The target is a DUF6262 family protein from Priestia endophytica, shown here as a stretch that may be one domain of it. The binder is a nanobody, a single antibody domain that meets its target mainly through three loops, CDR1, CDR2 and CDR3. Residues are numbered sequentially along each chain. All structures here are computed models, and each change in binding is a prediction, not a measurement.

Target sequence: MTKYNRREQLQAVHRARRADTKQKIEAAIQQLIQSSQSINFNSVSKEAGISKATLYNTPQLRKQVETLRQQ

Starting design: QVQLQESGGGLVQAGGSLRLSCAASGTIANAILLGWYRQAPGKERELVASISSSGRTYYADSVKGRFTISRDNAKNTVYLQMNSLKPEDTAVYYCAVLRVDPANLENLKLYWGQGTQVTVSS

A model of the two together, with the target as the first chain:
Amino acid sequence: MTKYNRREQLQAVHRARRADTKQKIEAAIQQLIQSSQSINFNSVSKEAGISKATLYNTPQLRKQVETLRQQ
Amino acid sequence: QVQLQESGGGLVQAGGSLRLSCAASGTIANAILLGWYRQAPGKERELVASISSSGRTYYADSVKGRFTISRDNAKNTVYLQMNSLKPEDTAVYYCAVLRVDPANLENLKLYWGQGTQVTVSS
């Protein structure tokens, strides 16, 4: 009963958090561009208010890093 | 190196449409961000639309429902279809690509085009 509702609620929270994280990353990148600051994992994570681990775990960024490491 | 060249700008009356193109000399398939930015006189450059490698799109609130970003990886080209144009859309439009720097995997490298002017007359 509540188990089904909790699983769906938890999945909805995770979807919203991922969308919020992407918006924070994009806003951070825009701010760094406007202020002519370096764009790297440290500055993006600091500007976005997220950990570097959270930034690394976005699927697009993780795939890029892993692909480049294999080369 | 990725080099970017925008085209398709020009003068158009309010309510009209334009399609911007951005040709890249290198692959865009794995860009972290493919986007269109714009800068009006006296204003900061702003993100207009972006598209991820998985095809997820974002639009600024001011352009939602009117602008559509798309990509053609085979042609290394990104597009911005602009419909129902308003004088407030007048700006220089820049194509942008962000990806991990191959020389330093802790860095992201941003590539910009030279920009194309869009002018919307009332």

In the starting model, the nanobody sits across a mostly helical face of the target. CDR3 does most of the work. Its L98 and L110 rest on the target's I29 and I33, V100 reaches Q64, V65 and L68, and L105 covers L68 and R69. E106 pairs its negative charge with the target's K52 and also forms a backbone-to-backbone hydrogen bond with F41. L108 forms another with I39, while its side chain lies against I39 and F41. From CDR1, the backbone of N30 hydrogen-bonds to Q64 and I32 meets L61. Y37, in the framework, leans on I33. CDR2 has no steady contact.

**Step 1: S52G**

Does the side chain of S52 matter? This CDR2 residue has no steady contact with the target, and the edit S52G strips its small polar side chain down to a hydrogen.

Computed binding stays about level, so the starting design remains the best design so far. G52 only grazes the target's E26. A likely reason is that S52 contributes little here, so there is little to lose.

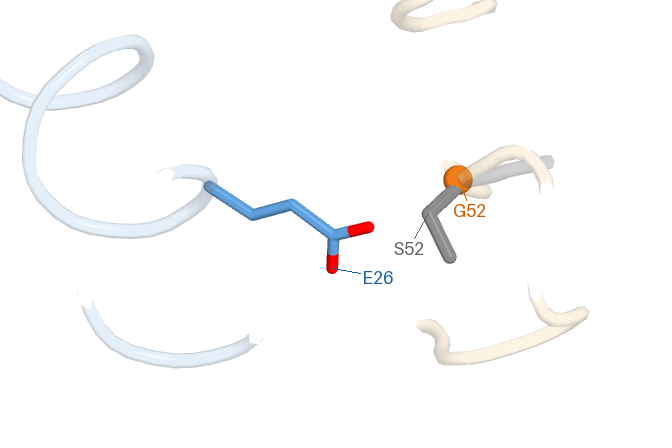
S52G in CDR2, with the old side chain in gray, the new residue in orange and the target's E26 in blue. Only one of the repeated predictions is pictured each time, with dashes for its possible hydrogen bonds; the text goes by what most predictions agree on, which may be fewer bonds.

**Step 2: Y58S**

What if a large aromatic residue at the edge of CDR2 becomes a small polar one? Y58 has no steady contact in the starting model, and Y58S removes its ring.

The edit is predicted to leave binding nearly unchanged, and it is not carried forward. S58 makes no steady contact either. Elsewhere, the binder's Y37 gains a hydrogen bond to the target's Q30, with no clear benefit overall. The ring at 58 probably adds little in this pose.

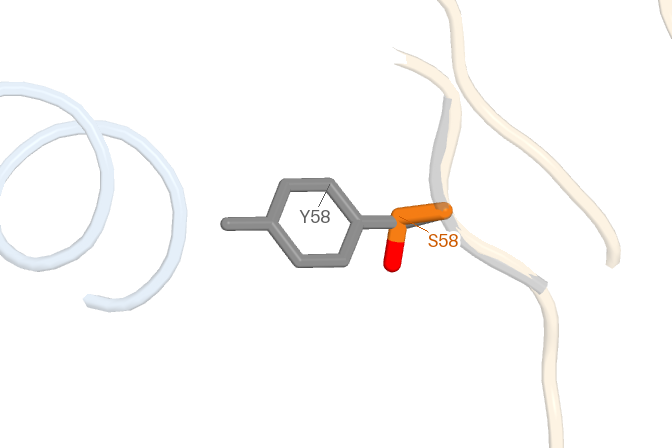
Y58S in CDR2, where no target residue is close enough to be drawn.

**Step 3: L98F**

Can CDR3 take a bigger hydrophobic side chain at 98? L98 rests on the target's I29, and L98F swaps its branched chain for an aromatic ring.

The edit is computed to be unfavorable, by a plain margin, and the starting design stays in place. The model no longer settles on a reliable placement of the binder, so the new contacts can't be read. Both side chains are hydrophobic, so the ring's different size and shape may be what fits poorly.

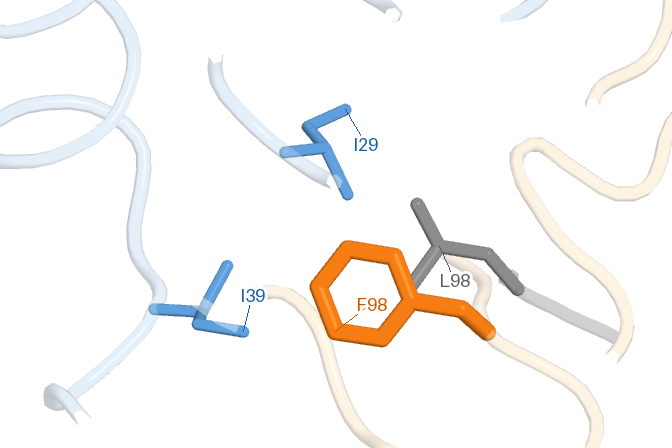
L98F in CDR3, with the target's I29 and I39.

**Step 4: N30S**

What does a smaller polar residue do at 30? N30, in CDR1, holds the target's Q64 through its backbone, not its side chain. The edit is N30S.

Computed binding goes up, plainly, and N30S is carried forward in the new best design so far. The backbone of S30 now hydrogen-bonds to both Q60 and Q64, and Y58 gains a hydrogen bond to Q34. Serine's smaller side chain may let the loop sit closer, though the contacts alone don't prove it.

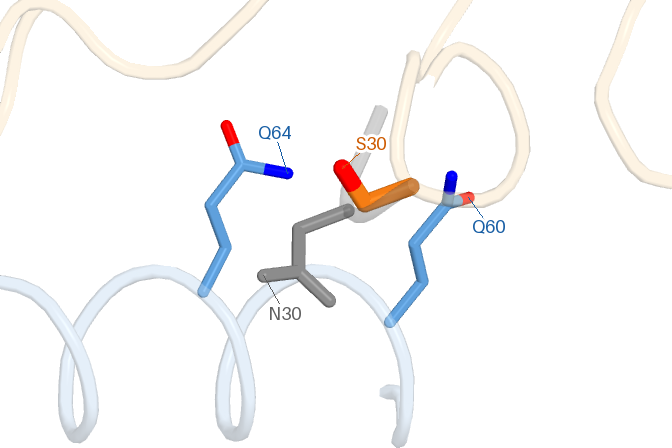
N30S in CDR1, with the target's Q60 and Q64.

**Step 5: Y58D and N107G**

How do a negative charge in CDR2 and a glycine in CDR3 fare together? Y58 now lies against the target's Q30 and Q34 and hydrogen-bonds to Q34. N107 lightly touches I39 and N40. The edits are Y58D and N107G.

The pair is predicted to impair binding, plainly, and neither edit is kept. D58 has no steady contact, and G107 only brushes F41. The binder's E106 loses its charge pairing with K52, and L108 loses its backbone hydrogen bond with I39. Y37, L47 and L108 pick up new contacts with Q30 or N40, but these don't make up the difference. Losing the broad tyrosine surface may contribute, but the two edits can't be separated.

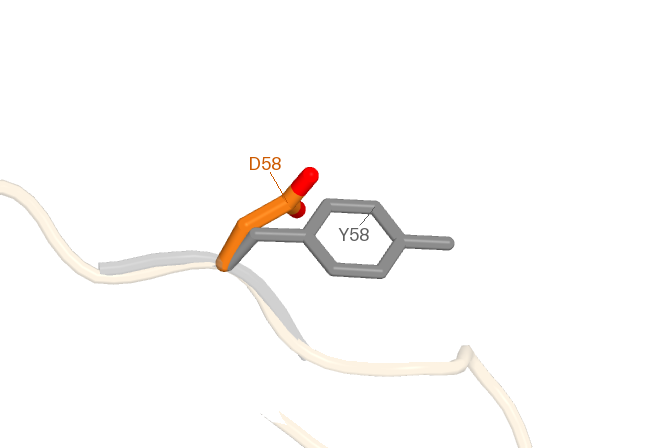
Y58D in CDR2, from the design that also carries N107G, where no target residue is close enough to be drawn.

**Step 6: V100T**

Will a polar group be tolerated at 100? V100, in CDR3, lies against the target's Q64, V65 and L68, and its backbone hydrogen-bonds to Q64. V100T keeps a similar size but adds a hydroxyl.

The edit is predicted to diminish binding by a large margin, so V100 stays. The binder has no dependable position in the new model. Since the two side chains are close in size, the likely problem is polarity placed beside V65 and L68.

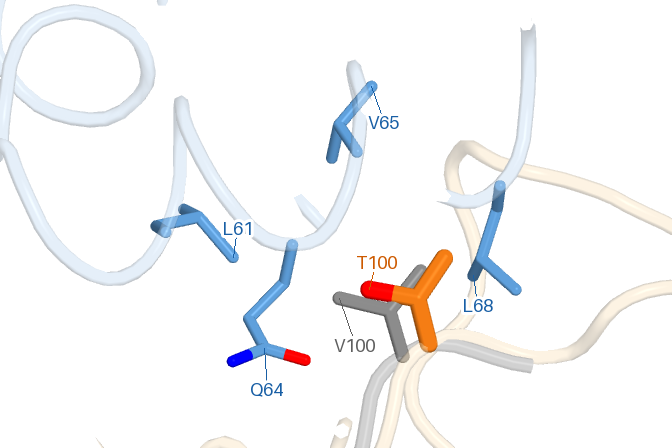
V100T in CDR3, with the target's L61, Q64, V65 and L68.

**Step 7: L105P**

Can proline stand in for leucine at 105? L105, in CDR3, covers the target's V65, L68 and R69. L105P puts in a shorter, rigid ring.

Computed binding goes down sharply, and the edit is dropped. The model gives no trustworthy pose, so it shows no replacement contacts. Proline offers less hydrophobic surface than leucine, which is one plausible cause.

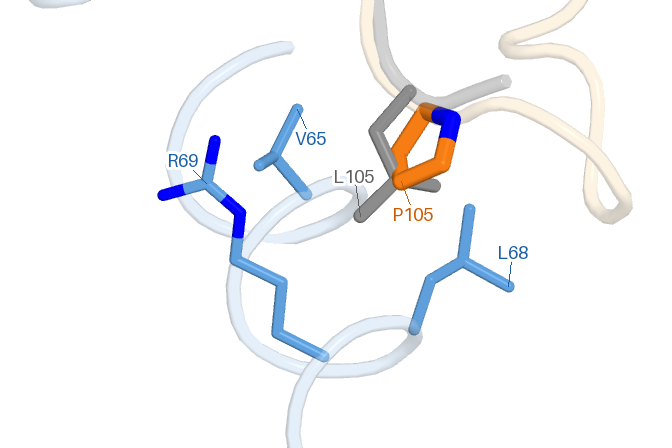
L105P in CDR3, with the target's V65, L68 and R69.

**Step 8: L108I**

Does it matter where a hydrophobic side chain branches? L108, in CDR3, lies against the target's I39 and shares a backbone-to-backbone hydrogen bond with it. L108I keeps the same atoms but moves the branch closer to the backbone.

The edit is computed to be strongly unfavorable, and L108 remains. The modelled binder can't be placed with any confidence. With size and polarity essentially matched, side-chain shape is the likeliest difference.

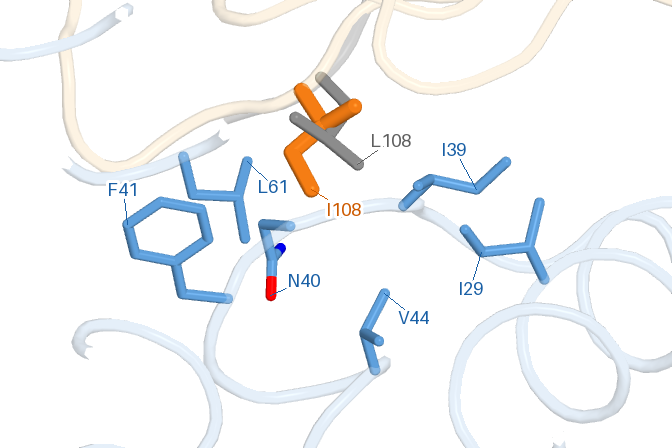
L108I in CDR3, with the target's I29, I39, N40, F41, V44 and L61.

**Step 9: E106I**

What is the negative charge at 106 worth? E106, in CDR3, pairs with the target's positively charged K52 and bonds backbone to backbone with F41. E106I replaces the charge with a hydrophobic side chain.

A large drop in binding is predicted, and E106 is kept. No reliable arrangement of the two proteins emerges. Isoleucine can't pair with the charge on K52, which probably explains much of the loss.

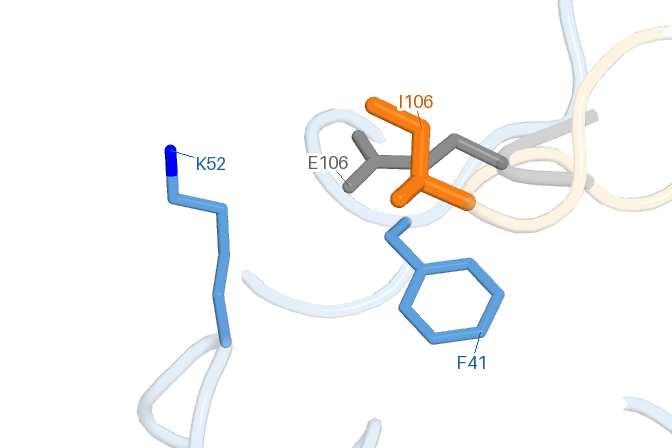
E106I in CDR3, with the target's F41 and K52.

**Step 10: L108P**

How does proline do at 108? L108 still has its hydrophobic contact and its backbone-to-backbone hydrogen bond with the target's I39. The edit is L108P.

It is predicted to impair binding severely, and the best design so far is unchanged. Once more the model leaves the binder's position unresolved. Proline has no backbone N–H to give to a hydrogen bond and a smaller side chain, and either could hurt here.

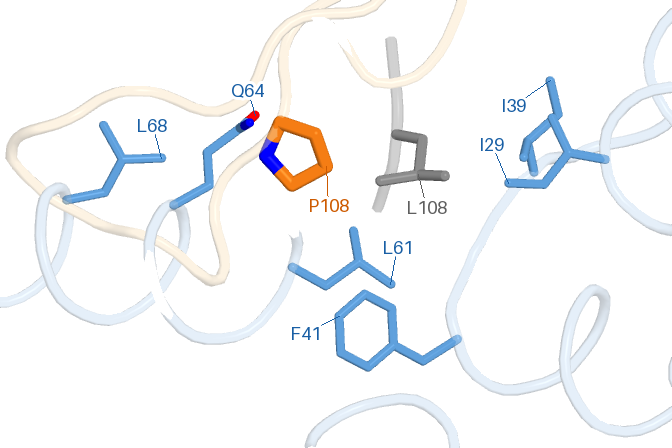
L108P in CDR3, with the target's I29, I39, F41, L61, Q64 and L68.

**Step 11: L105I**

If the side chain at 105 stays hydrophobic, does its shape still count? L105 touches the target's V65, L68 and R69, and L105I shifts the branch point.

Computed binding goes down plainly, so leucine stays. I105 keeps L68 and R69 but loses V65. S52 also loses its contact with E26, while L47 gains Q30 and N107 gains N40. Isoleucine is just as greasy, so the likelier reason is that its shape covers this patch less well.

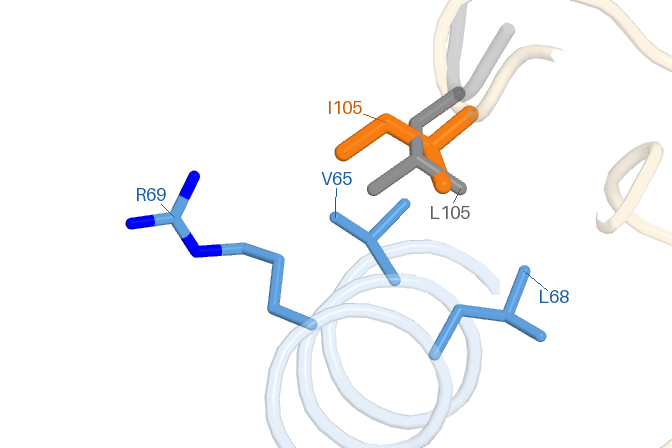
L105I in CDR3, with the target's V65, L68 and R69.

**Step 12: S52G**

Does the answer at 52 change now that the design carries N30S? In this model S52 lies against the target's E26 and hydrogen-bonds to it, and S52G removes the side chain that can do so.

The edit is predicted to make little difference, and it is not carried forward. G52 merely skims E26. The serine's hydrogen bond is probably worth little to the overall prediction.

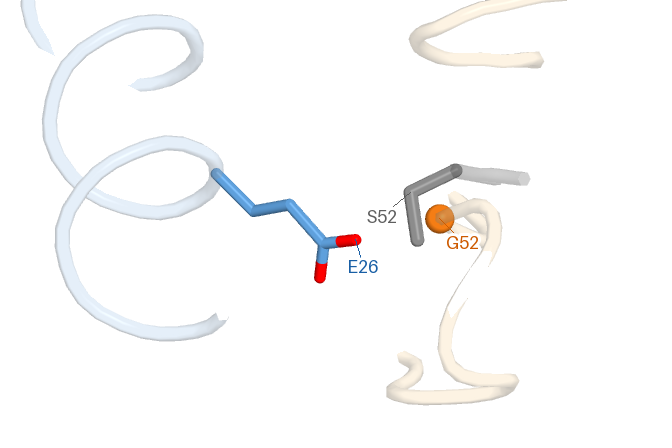
S52G in CDR2, with the target's E26.

**Step 13: S52F**

What if 52 grows instead of shrinking? S52 still holds E26 by contact and hydrogen bond. S52F gives that up for a large aromatic ring.

The edit is predicted to boost binding by a large margin, and it joins N30S in the new best design so far. F52 spreads over the target's E26, I29 and Q30, and L33 in CDR1 now reaches I33. The likely gain is hydrophobic surface laid against I29, which neither serine nor glycine can supply.

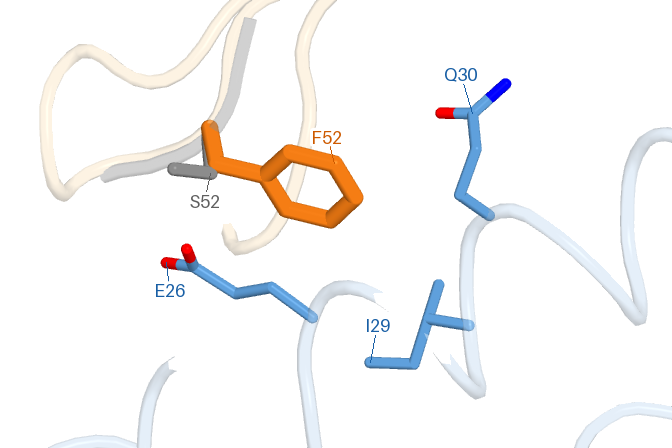
S52F in CDR2, with the target's E26, I29 and Q30.

**Step 14: L105P**

Is proline at 105 easier to accept in this design? L105 again covers the target's V65, L68 and R69, and the edit is L105P.

It is computed to be unfavorable, plainly so, and L105 stays. This time the pose can be read: P105 keeps L68 but loses V65 and R69. The smaller side chain probably covers too little of the patch.

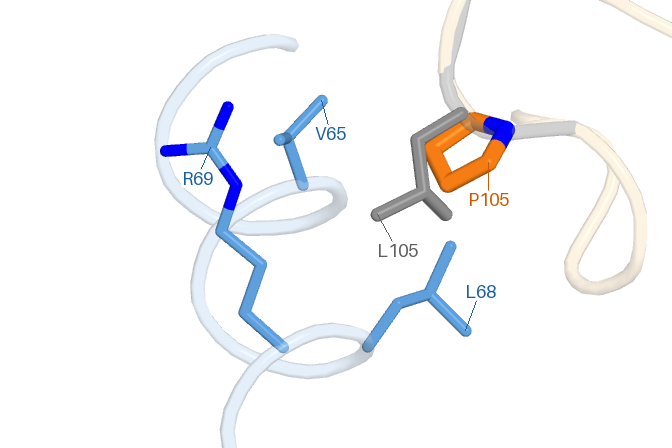
L105P in CDR3, with the target's V65, L68 and R69.

**Step 15: L33V and Y58S**

What happens when two side chains shrink together? L33, in CDR1, lies against the target's I33. Y58, in CDR2, covers Q30 and Q34 and hydrogen-bonds to Q34. The edits are L33V and Y58S.

Together they are predicted to weaken binding greatly, and both are left behind. V33 just grazes I29, and S58 just grazes Q30. P102 also lets go of L68, although L98, L108 and L110 gain contacts with I29, F41 and I33. Less side-chain surface on this helix is the probable cause, but the blame can't be divided between the two.

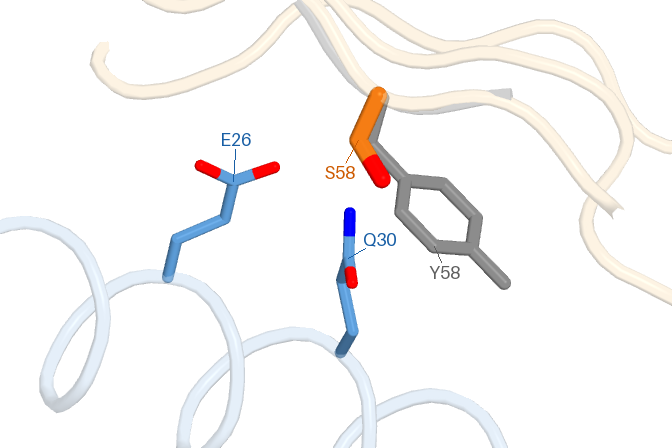
Y58S in CDR2, from the design that also carries L33V, with the target's E26 and Q30.

**Step 16: L33W and R99L**

And if 33 becomes larger, while a charge is removed at 99? L33 rests on the target's I33, and R99, in CDR3, makes slight contact with Q64. The edits are L33W and R99L.

The pair is predicted to improve binding, plainly, and both are carried forward with N30S and S52F. W33 reaches I29 and I33 and hydrogen-bonds to Q30, while L99 touches Q64 as lightly as before. I32 moves from L61 to I29, L98 gains I39 and L108 gains L61, though A31 loses a backbone hydrogen bond to Q60. The broad tryptophan is the more visible change, but no test isolates it from R99L.

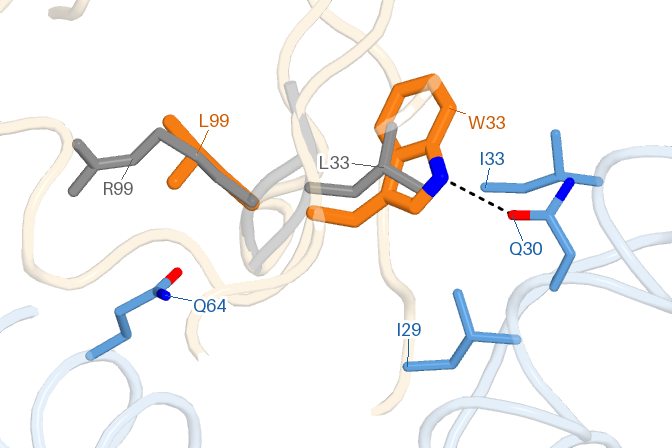
L33W in CDR1 and R99L in CDR3, with the target's I29, Q30, I33 and Q64.

**Step 17: A31S and L108Q**

Can 108 be polar if its backbone bond survives? L108 touches the target's I39 and L61 and bonds backbone to backbone with I39. A31, in CDR1, lightly touches Q64. The edits are A31S and L108Q.

Computed binding goes down by a large margin, and neither edit is kept. Q108 keeps the backbone bond and I39 but loses L61, and S31 makes only light contact with Q60 and Q64. S53, S54 and V100 lose contacts with Q60, K22 and V65. A polar side chain beside L61 is a likely handicap, though A31S may share in the loss.

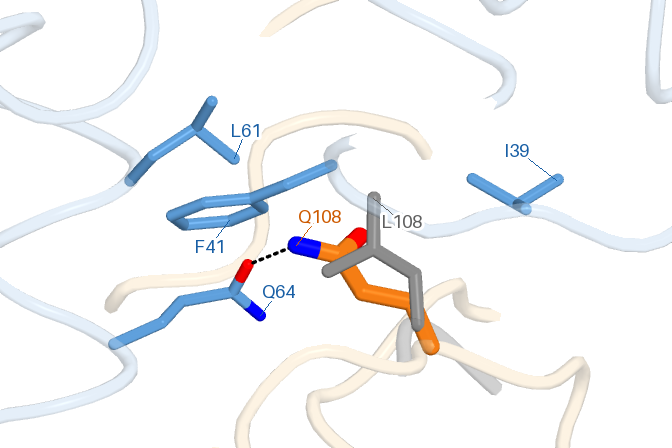
L108Q in CDR3, from the design that also carries A31S, with the target's I39, F41, L61 and Q64.

**Step 18: L105P**

Does the stronger CDR1 and CDR2 contact make proline acceptable at 105? L105 now lies against the target's L68 and R69, and the edit is L105P.

It is predicted to diminish binding, plainly, and L105 is retained. P105 holds L68 but not R69, and L108 loses L61. Proline's smaller surface again looks like the simplest explanation.

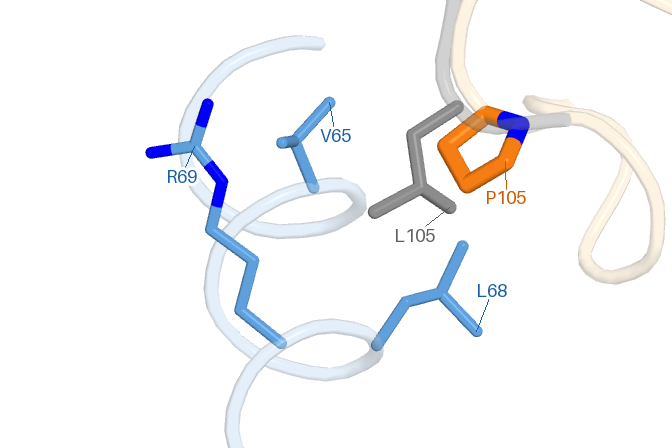
L105P in CDR3, with the target's V65, L68 and R69.

**The best design and what this target wants**

The overall best is the design from step 16, carrying N30S, L33W, S52F and R99L. It is predicted to bind far better than the starting design, though whether it really binds is unknown.

Final design: QVQLQESGGGLVQAGGSLRLSCAASGTIASAIWLGWYRQAPGKERELVASIFSSGRTYYADSVKGRFTISRDNAKNTVYLQMNSLKPEDTAVYYCAVLLVDPANLENLKLYWGQGTQVTVSS

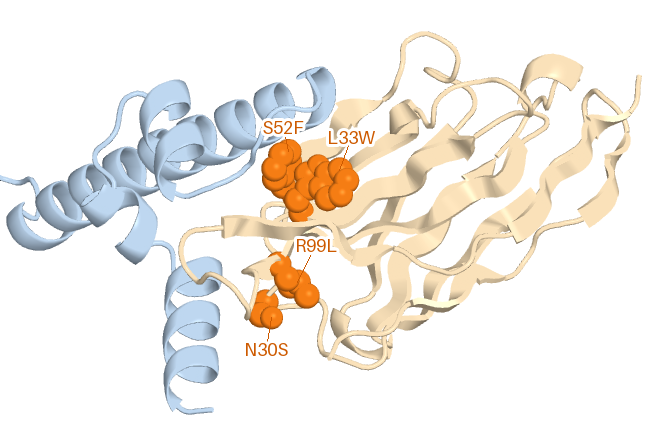
The whole final complex, with the target in pale blue, the binder in pale orange and the side chains that differ from the start as orange spheres.

The predictions favor broad, hydrophobic side chains against the target helix that holds I29 and I33. At 52, phenylalanine is strongly favored, while serine and glycine come out about equal. At 33, tryptophan looks promising and valine doesn't, but each was tried only alongside another edit. Y58 now lies over Q30 and Q34. Its loss made little difference in the starting design, and later changes there came in losing pairs, so keeping it is the cautious choice.

In CDR3, the predictions favor leaving the anchors alone. Position 105 wants leucine, over L68 and R69: isoleucine falls short, and proline does so in three different designs. Position 108 also wants leucine, beside I39 and L61. Isoleucine and proline are predicted to be very costly there, and glutamine fares badly in a pair. Position 100 wants a hydrophobic valine near V65 and L68, not threonine, and 98 prefers leucine to phenylalanine. Position 106 wants a negative charge to meet K52.

At 30, where the backbone makes the contact with Q64, serine is favored over asparagine. The things to avoid are polar side chains against the hydrophobic patches, loss of the charge at 106, and the assumption that one hydrophobic residue can replace another: on this target, shape appears to matter as much as greasiness.